# Side-chain replacements in a nanobody against a DsrE/DsrF-like protein

The surface this nanobody covers is a patch of helix ends, short loops and strand residues on a bacterial DsrE/DsrF-like family protein. It is rich in lysine and offers exposed backbone groups alongside a few aliphatic side chains. All structures and binding effects here are model predictions, and experiments might show otherwise.

Target: MKKILVSLGVSLLLTTSSFADDNSAKGLNIIITSGDAQTQMMGMVLSTMTLKQGKEVNMTLCSNAGDLAIKNTESPKLKPQDKSPKMLLDNLIKNGAKVQVCPLYLPNIEKTESDLIDGVTVAKPNEVASKLLDKNYQNLSY

Starting nanobody: EVQLVESGGGVVQPGGSLRLSCVASRITISDYAIAWYRQTPGNQRDWLATISVNGNTNYADSVKGRFTVSRDNAKNTVYLQMNSLRPEDTALYYCRDGGHDYWGQGTLVTVSS

The two are predicted to dock like this:
């Protein structure tokens, strides 16, 4: 007669591993408004680290930060890695971050959606608000 | 050890459609962002589209509205549906797992009349 202990041991191992690991948020909602490169870079770095943990990033670029999303603009490179906020933004998009500009941004700089870098869209205020109110996300603003 | 295998390339007329597949082994594809790139001779690989872990999709302007990336978790596969193909879409197409920095071998798409 097989021992019930073997069956119970297998069941116990299966139940403990599938369950306990991740009470962290599903992702990060981040709004960046600052035109300051070092401030922008912190937002980009935190978003990059969030993606590397397998979590969602919803980024909204407003005001002077919207300039990062315009074709043919430059942002300064920062020490020590000699990378710019715009370089990290490009990588975030290619690694699946959802990146949008505020709907007030384009008309107030007399540009259109065709002026946005690839992968960036225009945010809808009701959708951003719904994400900010979703308790499964952490909210951060710069 | 980790492999991504692209398939579904071929010869098609302008205006035609193809669906490319990226099948993963040794990983669960839904745990990673998967991106499609293409390369023409003498040029760098161009990013086309990404599907993220949570299913968000991003597209390059050159393909937005014509190409759709999707994922089937049961088949451990990411697809690129390519519609309204143009001669300038002729290239070697790759999928990439950014988490492991791994490239597939590529599948050739030729669009010619």
């Amino acid at each position: 007669m097989k021992k019930i202990l073997v069956s119970l041991g297998v069941s116990l191992l299966l139940t403990t591993s599938s369950f306990a690991d991740d009470n962290s948020a599903k992702g990060l909602n981040i709004i960046i408004t600052s035109g300051d490169a070092q401030t922008q870079m912190m937002g980009m770095v935190l978003s990059t680290m969030t993606l590397k943990q397998g979590k969602e990033v919803n980024m909204t670029l407003c005001s002077n930060a919207g300039d990062l999303a315009i074709k043919n603009t430059e942002s300064p490179k920062l020490k020590p890695q000699d990378k710019s906020p715009k370089m990290l933004l490009d990588n975030l998009i290619k690694n699946g971050a959802k990146v949008q500009v505020c709907p007030l941004y384009l008309p107030n700089i007399e540009k259109t959606e065709s002026d946005l870098i690839d992968g960036v869209t225009v945010a809808k205020p009701n959708e951003v608000a719904s994400k900010l109110l979703d308790k499964n996300y952490q909210n951060l603003s710069y | 050890e980790v492999q991504l295998v692209e398939s579904g390339g071929g010869v098609v007329q302008p205006g035609g459609s193809l669906r490319l597949s990226c099948v993963a082994s040794r990983i669960t594809i839904s745990d990673y962002a998967i991106a499609w790139y293409r390369q023409t001779p003498g040029n760098q690989r161009d990013w086309l589209a990404t599907i993220s872990v949570n299913g968000n999709t991003n597209y390059a302007d050159s393909v937005k509205g014509r190409f759709t990336v999707s994922r089937d978790n049961a088949k451990n596969t990411v697809y690129l549906q390519m519609n309204s193909l143009r001669p300038e879409d002729t290239a070697l197409y790759y999928c990439r797992d950014g988490g492991h920095d791994y490239w597939g071998q590529g599948t050739l798409v030729t669009v010619s009349s």

Numbering is sequential along each chain and follows no antibody scheme. At the start, the binder's CDR2 lies along target residues Ile93 to Lys98 and reaches Glu56 and Gly119. From the binder's framework, Trp47 rests on target Ile93 and Lys94, while Asp61 forms a salt bridge with target Lys71. Each step alters the best design so far.

## Step 1: Asn58His

If we introduce Asn58His, the prediction is much looser binding. Asn58, in CDR2, hydrogen-bonds to the backbone of target Ile93 and Ala97 and lies against Ile93. With histidine, no reliable complex emerges. The ring probably cannot reproduce the amide's bonding geometry, and Asn58 stays.

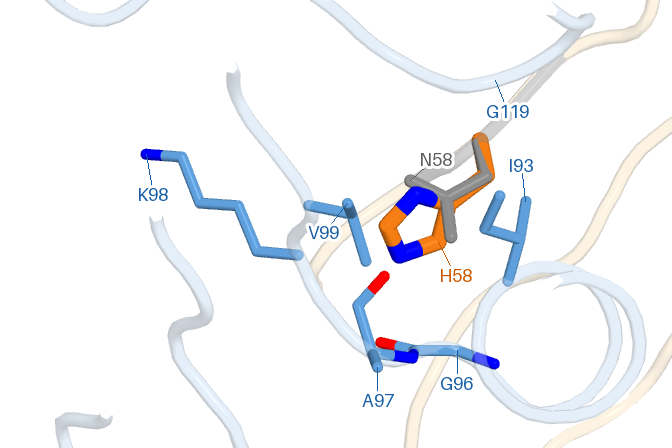
Asn58His overlaid on the earlier pose near target Ile93, Ala97 and Lys98, with the old side chain gray, the new one orange and target residues blue. Each close-up shows one of several predicted models, with close polar atoms joined by dashes; the discussion ignores those that don't recur across predictions.

## Step 2: Ser52Arg

Ser52Arg places far below the best design so far in predicted binding. The small CDR2 serine sits against target Gly96, whereas the arginine variant finds no convincing placement. A glycine lets a partner approach the backbone closely, likely leaving little room for a long side chain.

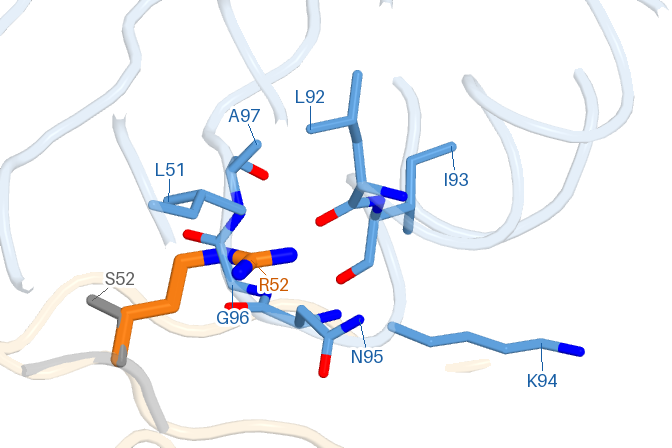
Ser52Arg overlaid on the earlier pose near target Leu51, Asn95 and Gly96.

## Step 3: Thr50Glu and Ser52Met

According to the prediction, the Thr50Glu and Ser52Met variant binds much worse. Thr50, also in CDR2, hydrogen-bonds to the backbone of target Lys94 and nestles against Lys94 and Asn95, beside the Ser52 contact with Gly96. The variant has no dependable pose. Both replacements lengthen short side chains, so either could crowd the site.

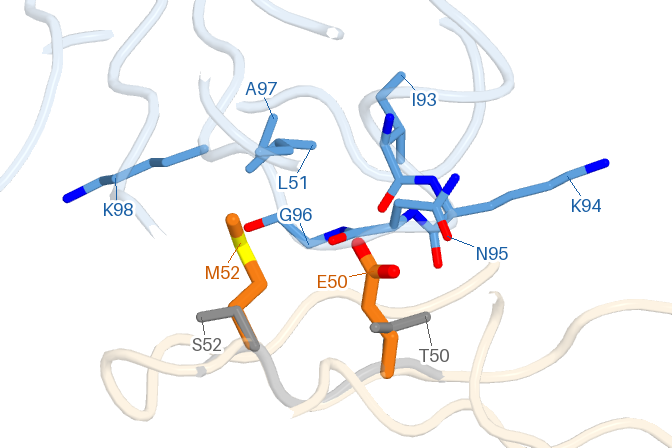
Thr50Glu and Ser52Met overlaid on the earlier pose near target Lys94, Asn95 and Gly96.

## Step 4: Tyr59Val

With Tyr59Val, we expect looser binding. Tyr59 in CDR2 makes a backbone-to-backbone hydrogen bond with target Gly119, which valine only grazes. Binder Asn56 also loses its packing against target Lys98. The side chain may influence where this stretch of backbone sits. The starting design remains the best so far.

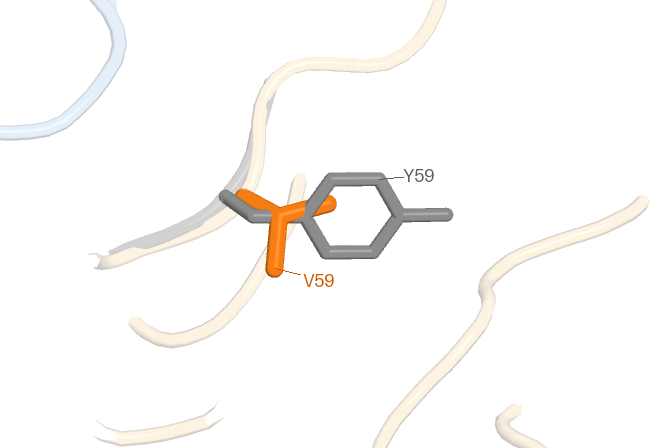
Tyr59Val, with no target residue close enough to be drawn.

## Step 5: Tyr59Lys and Gly99Phe

Together, Tyr59Lys and Gly99Phe come out above the best design so far in predicted binding. Lysine preserves the backbone bond to target Gly119, although Asn56 again slips from target Lys98. In CDR3, where glycine made no steady contact, phenylalanine lies against target Leu51, Lys52 and Asn95.

An aromatic ring suits leucine and the hydrocarbon stem of lysine, but this pair cannot tell us which replacement brings the gain. Both are carried forward.

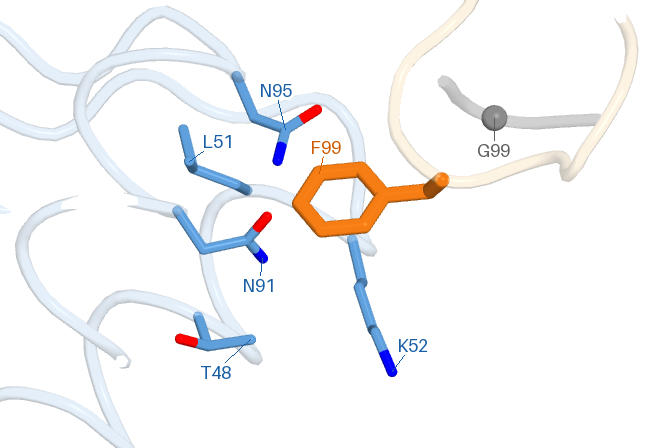
Gly99Phe near target Leu51, Lys52 and Asn95.

## Step 6: Asn54Tyr

The Asn54Tyr variant is predicted to bind much worse. Asn54, in CDR2, touches and hydrogen-bonds to target Glu56. Tyrosine lies against Glu56 and target Lys26 but makes no such bond. Its bulk may fit poorly here despite the extra contact, and it is dropped.

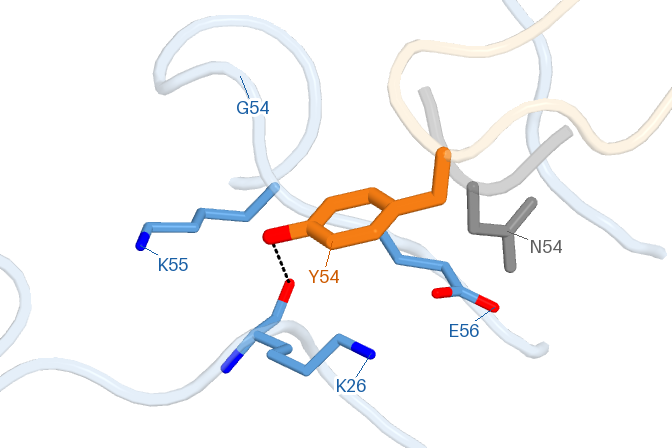
Asn54Tyr near target Lys26 and Glu56.

## Step 7: Gly98Glu

Introducing Gly98Glu gives far looser computed binding. This CDR3 glycine only brushes target Asn95, yet the glutamate variant cannot be placed with confidence. So faint a contact does not explain the loss; the new charge or an altered loop shape might.

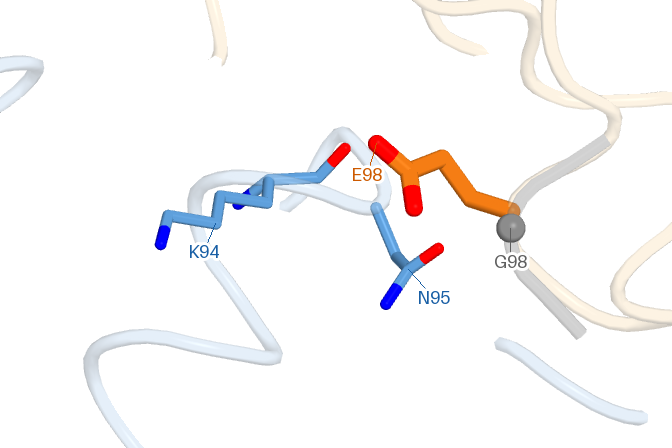
Gly98Glu overlaid on the earlier pose near target Lys94 and Asn95.

## Step 8: Lys59Gln and Phe99Leu

Predicted binding puts Lys59Gln with Phe99Leu below the best design so far. Glutamine lacks the backbone bond to target Gly119, only skimming it and Asp118. Leucine keeps target Lys52 but gives up Leu51 and Asn95, and binder Trp47 loses a contact with Asp118. Either replacement could be responsible, and neither is kept.

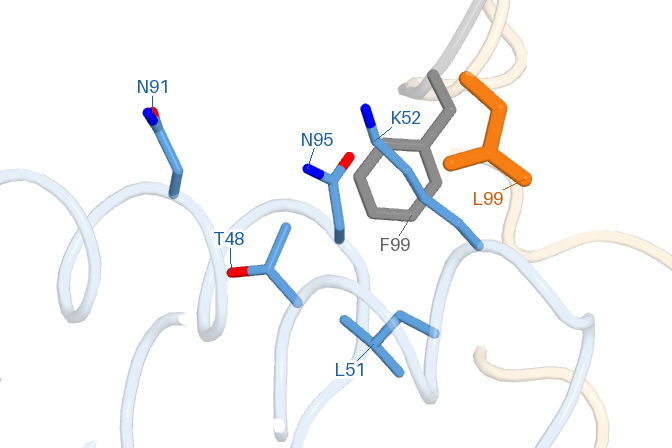
Phe99Leu near target Leu51, Lys52 and Asn95.

## Step 9: Tyr32Leu

By the prediction, Tyr32Leu binds better. Neither side chain at this CDR1 position makes steady contact with the target, so the contacts offer no explanation. An indirect effect on the binder's loops is possible. Leu32 joins Lys59 and Phe99 in the best design so far.

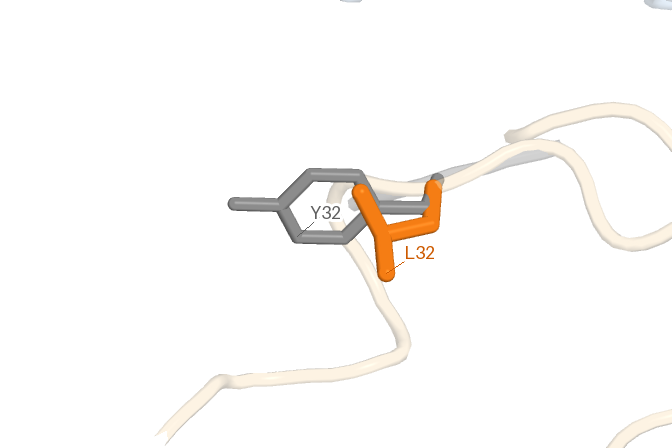
Tyr32Leu, with no target residue near enough to be drawn.

## Step 10: Phe99Ser

If we make Phe99Ser, predicted binding holds about steady. Serine gives up the ring's packing and just brushes target Leu51 and Lys52, while binder Arg96 gains a hydrogen bond to target Asn95. That bond may offset some of the loss, and the ring appears dispensable. With no clear gain, Phe99 stays.

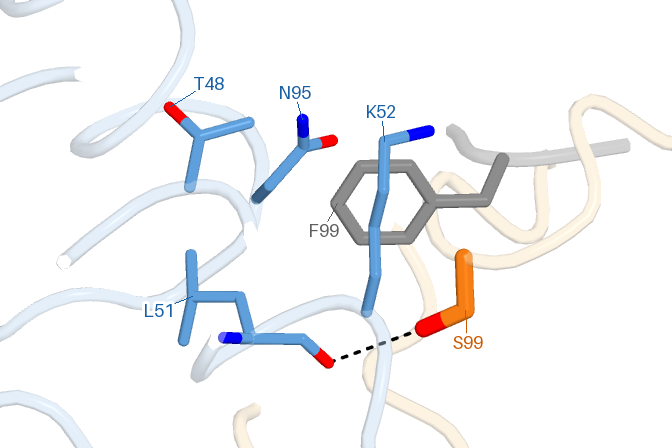
Phe99Ser near target Leu51, Lys52 and Asn95.

## Step 11: Asn56Asp

Asn56Asp is roughly level with the best design so far in computed binding. Both CDR2 side chains make only glancing contact with target Lys98. A carboxylate could pair with that lysine, but no salt bridge appears, and Asn56 is retained.

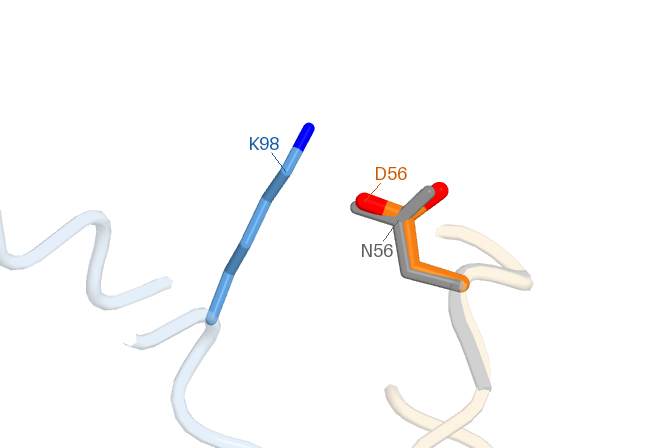
Asn56Asp near target Lys98, with the old binder overlaid on the new pose.

## Step 12: Ser52Thr and Asn54Leu

The variant carrying Ser52Thr and Asn54Leu is predicted to bind far worse. Threonine still meets target Gly96, and leucine touches target Glu56 without hydrogen-bonding, but the binder shifts.

Binder Thr57 and Asn58 gain hydrogen bonds to target Lys98, while Asn58 loses its packing on Ile93 and binder Asp61 loses both its Lys71 salt bridge and its backbone bond to Asp118. Added bulk at either position may push the binder off these contacts.

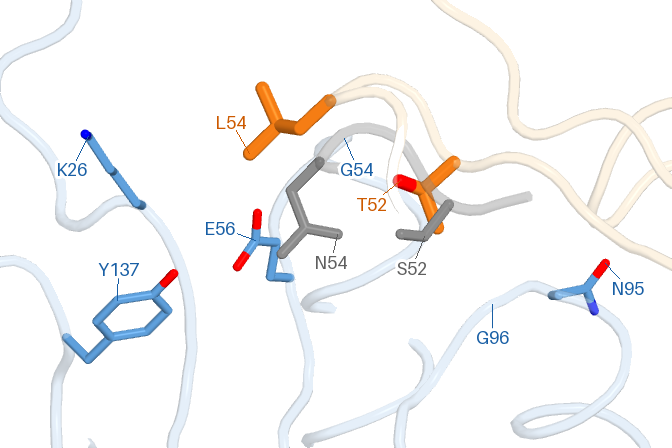
Ser52Thr and Asn54Leu near target Lys26, Glu56 and Gly96.

## Step 13: Phe99Lys

With Phe99Lys, the expected result is looser binding. Of the ring's three target partners, lysine keeps only Lys52. Binder Arg96 bonds to target Asn95, as it does with serine, so the difference may lie in placing a positive charge beside Lys52. Phe99 remains.

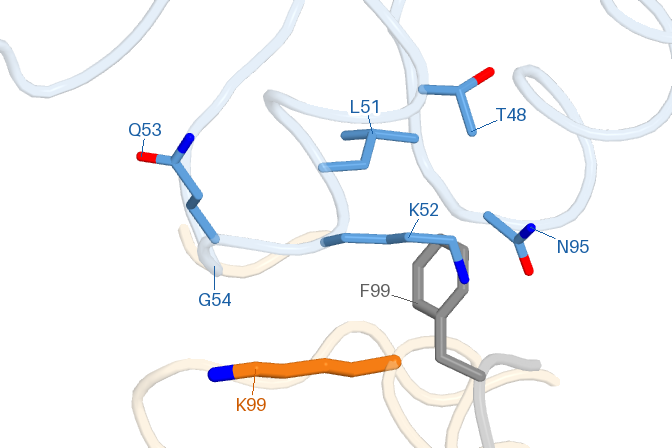
Phe99Lys near target Leu51, Lys52 and Asn95.

## Step 14: Thr50Met and Phe99Tyr

Thr50Met with Phe99Tyr falls far below the best design so far in predicted binding. No trustworthy pose emerges. Methionine lacks the hydroxyl that bonds to the backbone of target Lys94, and tyrosine adds one to the ring beside target Leu51. Both Thr50 variants lose the pose, which casts suspicion on that position, though neither isolates it.

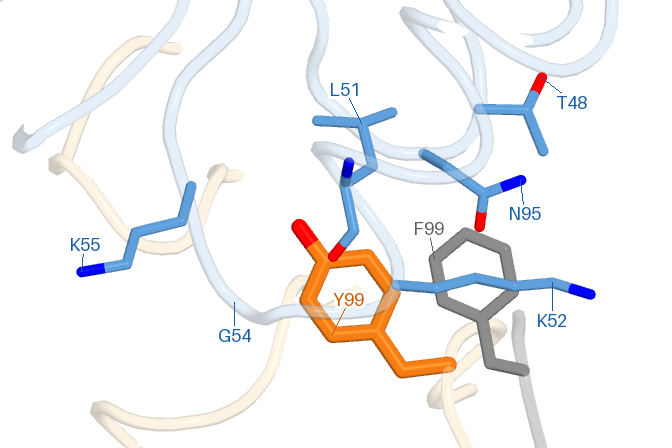
Phe99Tyr overlaid on the earlier pose near target Leu51, Lys52 and Asn95.

## Step 15: Asn54Tyr and Gly98Tyr

The prediction has Asn54Tyr with Gly98Tyr binding much worse. Tyr54 again trades the hydrogen bond to target Glu56 for packing against Lys26 and Glu56. Tyr98 reaches target Lys52 and Asn95, while Phe99 loses Asn95. Since Asn54Tyr alone is already costly in step 6, the effect of Tyr98 is unclear.

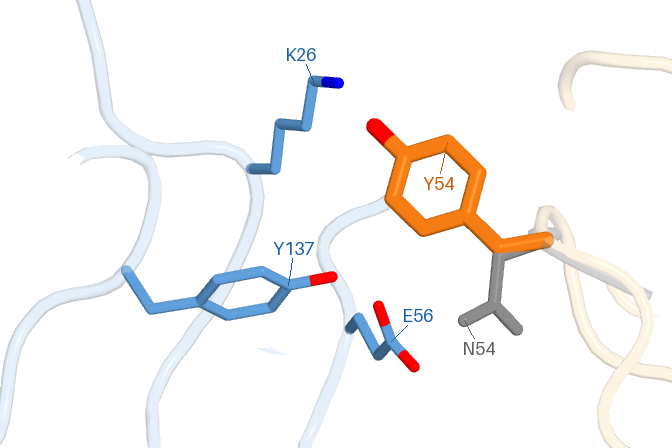
Asn54Tyr near target Lys26, Glu56 and Tyr137.

## Step 16: Ser52Leu and Lys59Asn

Introducing Ser52Leu and Lys59Asn gives much looser modelled binding. Beforehand, Ser52 rests on target Gly96, and Lys59 in this model only skims target Asp118 and Gly119. Afterwards there is no credible pose. Crowding at position 52 would fit the earlier steps, although Asn59 may contribute.

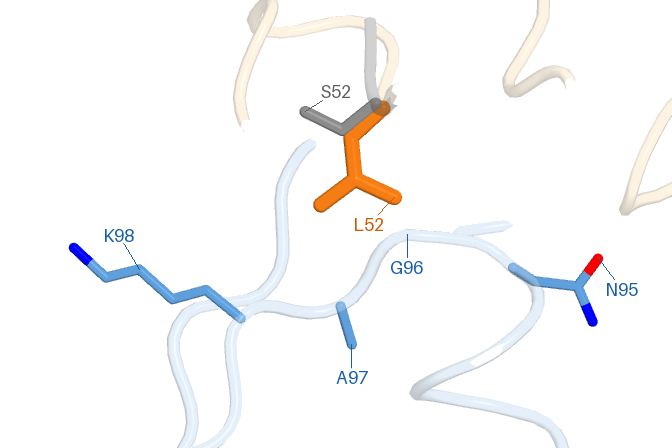
Ser52Leu overlaid on the earlier pose near target Asn95, Gly96 and Lys98.

## Step 17: Asn54Gly

Asn54Gly rises above the best design so far in predicted binding. Glycine surrenders the hydrogen bond to target Glu56 and hardly touches it, while binder Asn56 regains its bond to the backbone of target Gly96. Less bulk or more flexibility may let CDR2 settle closer, consistent with the poor showing of the tyrosine and leucine variants. Gly54 is kept.

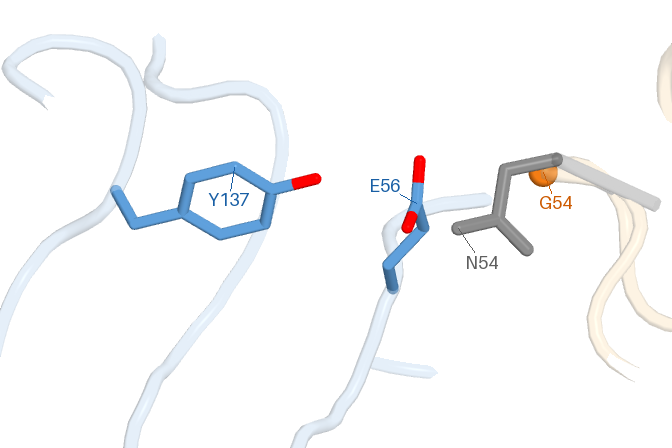
Asn54Gly near target Glu56 and Tyr137.

## What this target wants from a binder

The best design overall carries Tyr32Leu, Asn54Gly, Tyr59Lys and Gly99Phe. It has a confidently modelled interface and is predicted to bind far better than the start.

Final nanobody: EVQLVESGGGVVQPGGSLRLSCVASRITISDLAIAWYRQTPGNQRDWLATISVGGNTNKADSVKGRFTVSRDNAKNTVYLQMNSLRPEDTALYYCRDGFHDYWGQGTLVTVSS

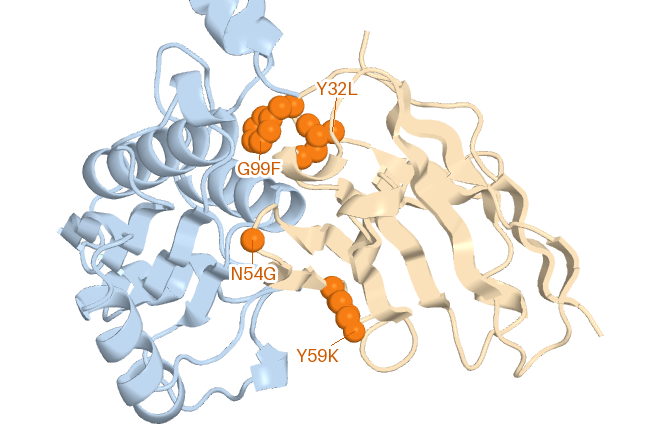
The final complex, with the target pale blue, the binder pale orange and side chains that differ from the start as orange spheres.

The predictions favor short polar CDR2 side chains against the target's Ile93 to Ala97 backbone. Binder Thr50, Asn56 and Asn58 supply the hydrogen bonds, and Ser52 fits against Gly96. Binder Trp47 covers target Ile93 and Lys94, and Asp61 pairs with Lys71, though neither is varied here.

Around this core, they favor glycine at binder position 54, a residue at 59 that keeps the backbone near target Gly119, and leucine at 32 for reasons the contacts leave open. At 99, phenylalanine covers target Leu51, Lys52 and Asn95, but serine does about as well. Aspartate is tolerated at 56.

They disfavor larger side chains at binder positions 52 and 54, and probably 50, along with histidine at 58, valine at 59, glutamate at 98 and lysine at 99. On this surface, a close fit to the target's backbone appears to matter more than added side-chain contact.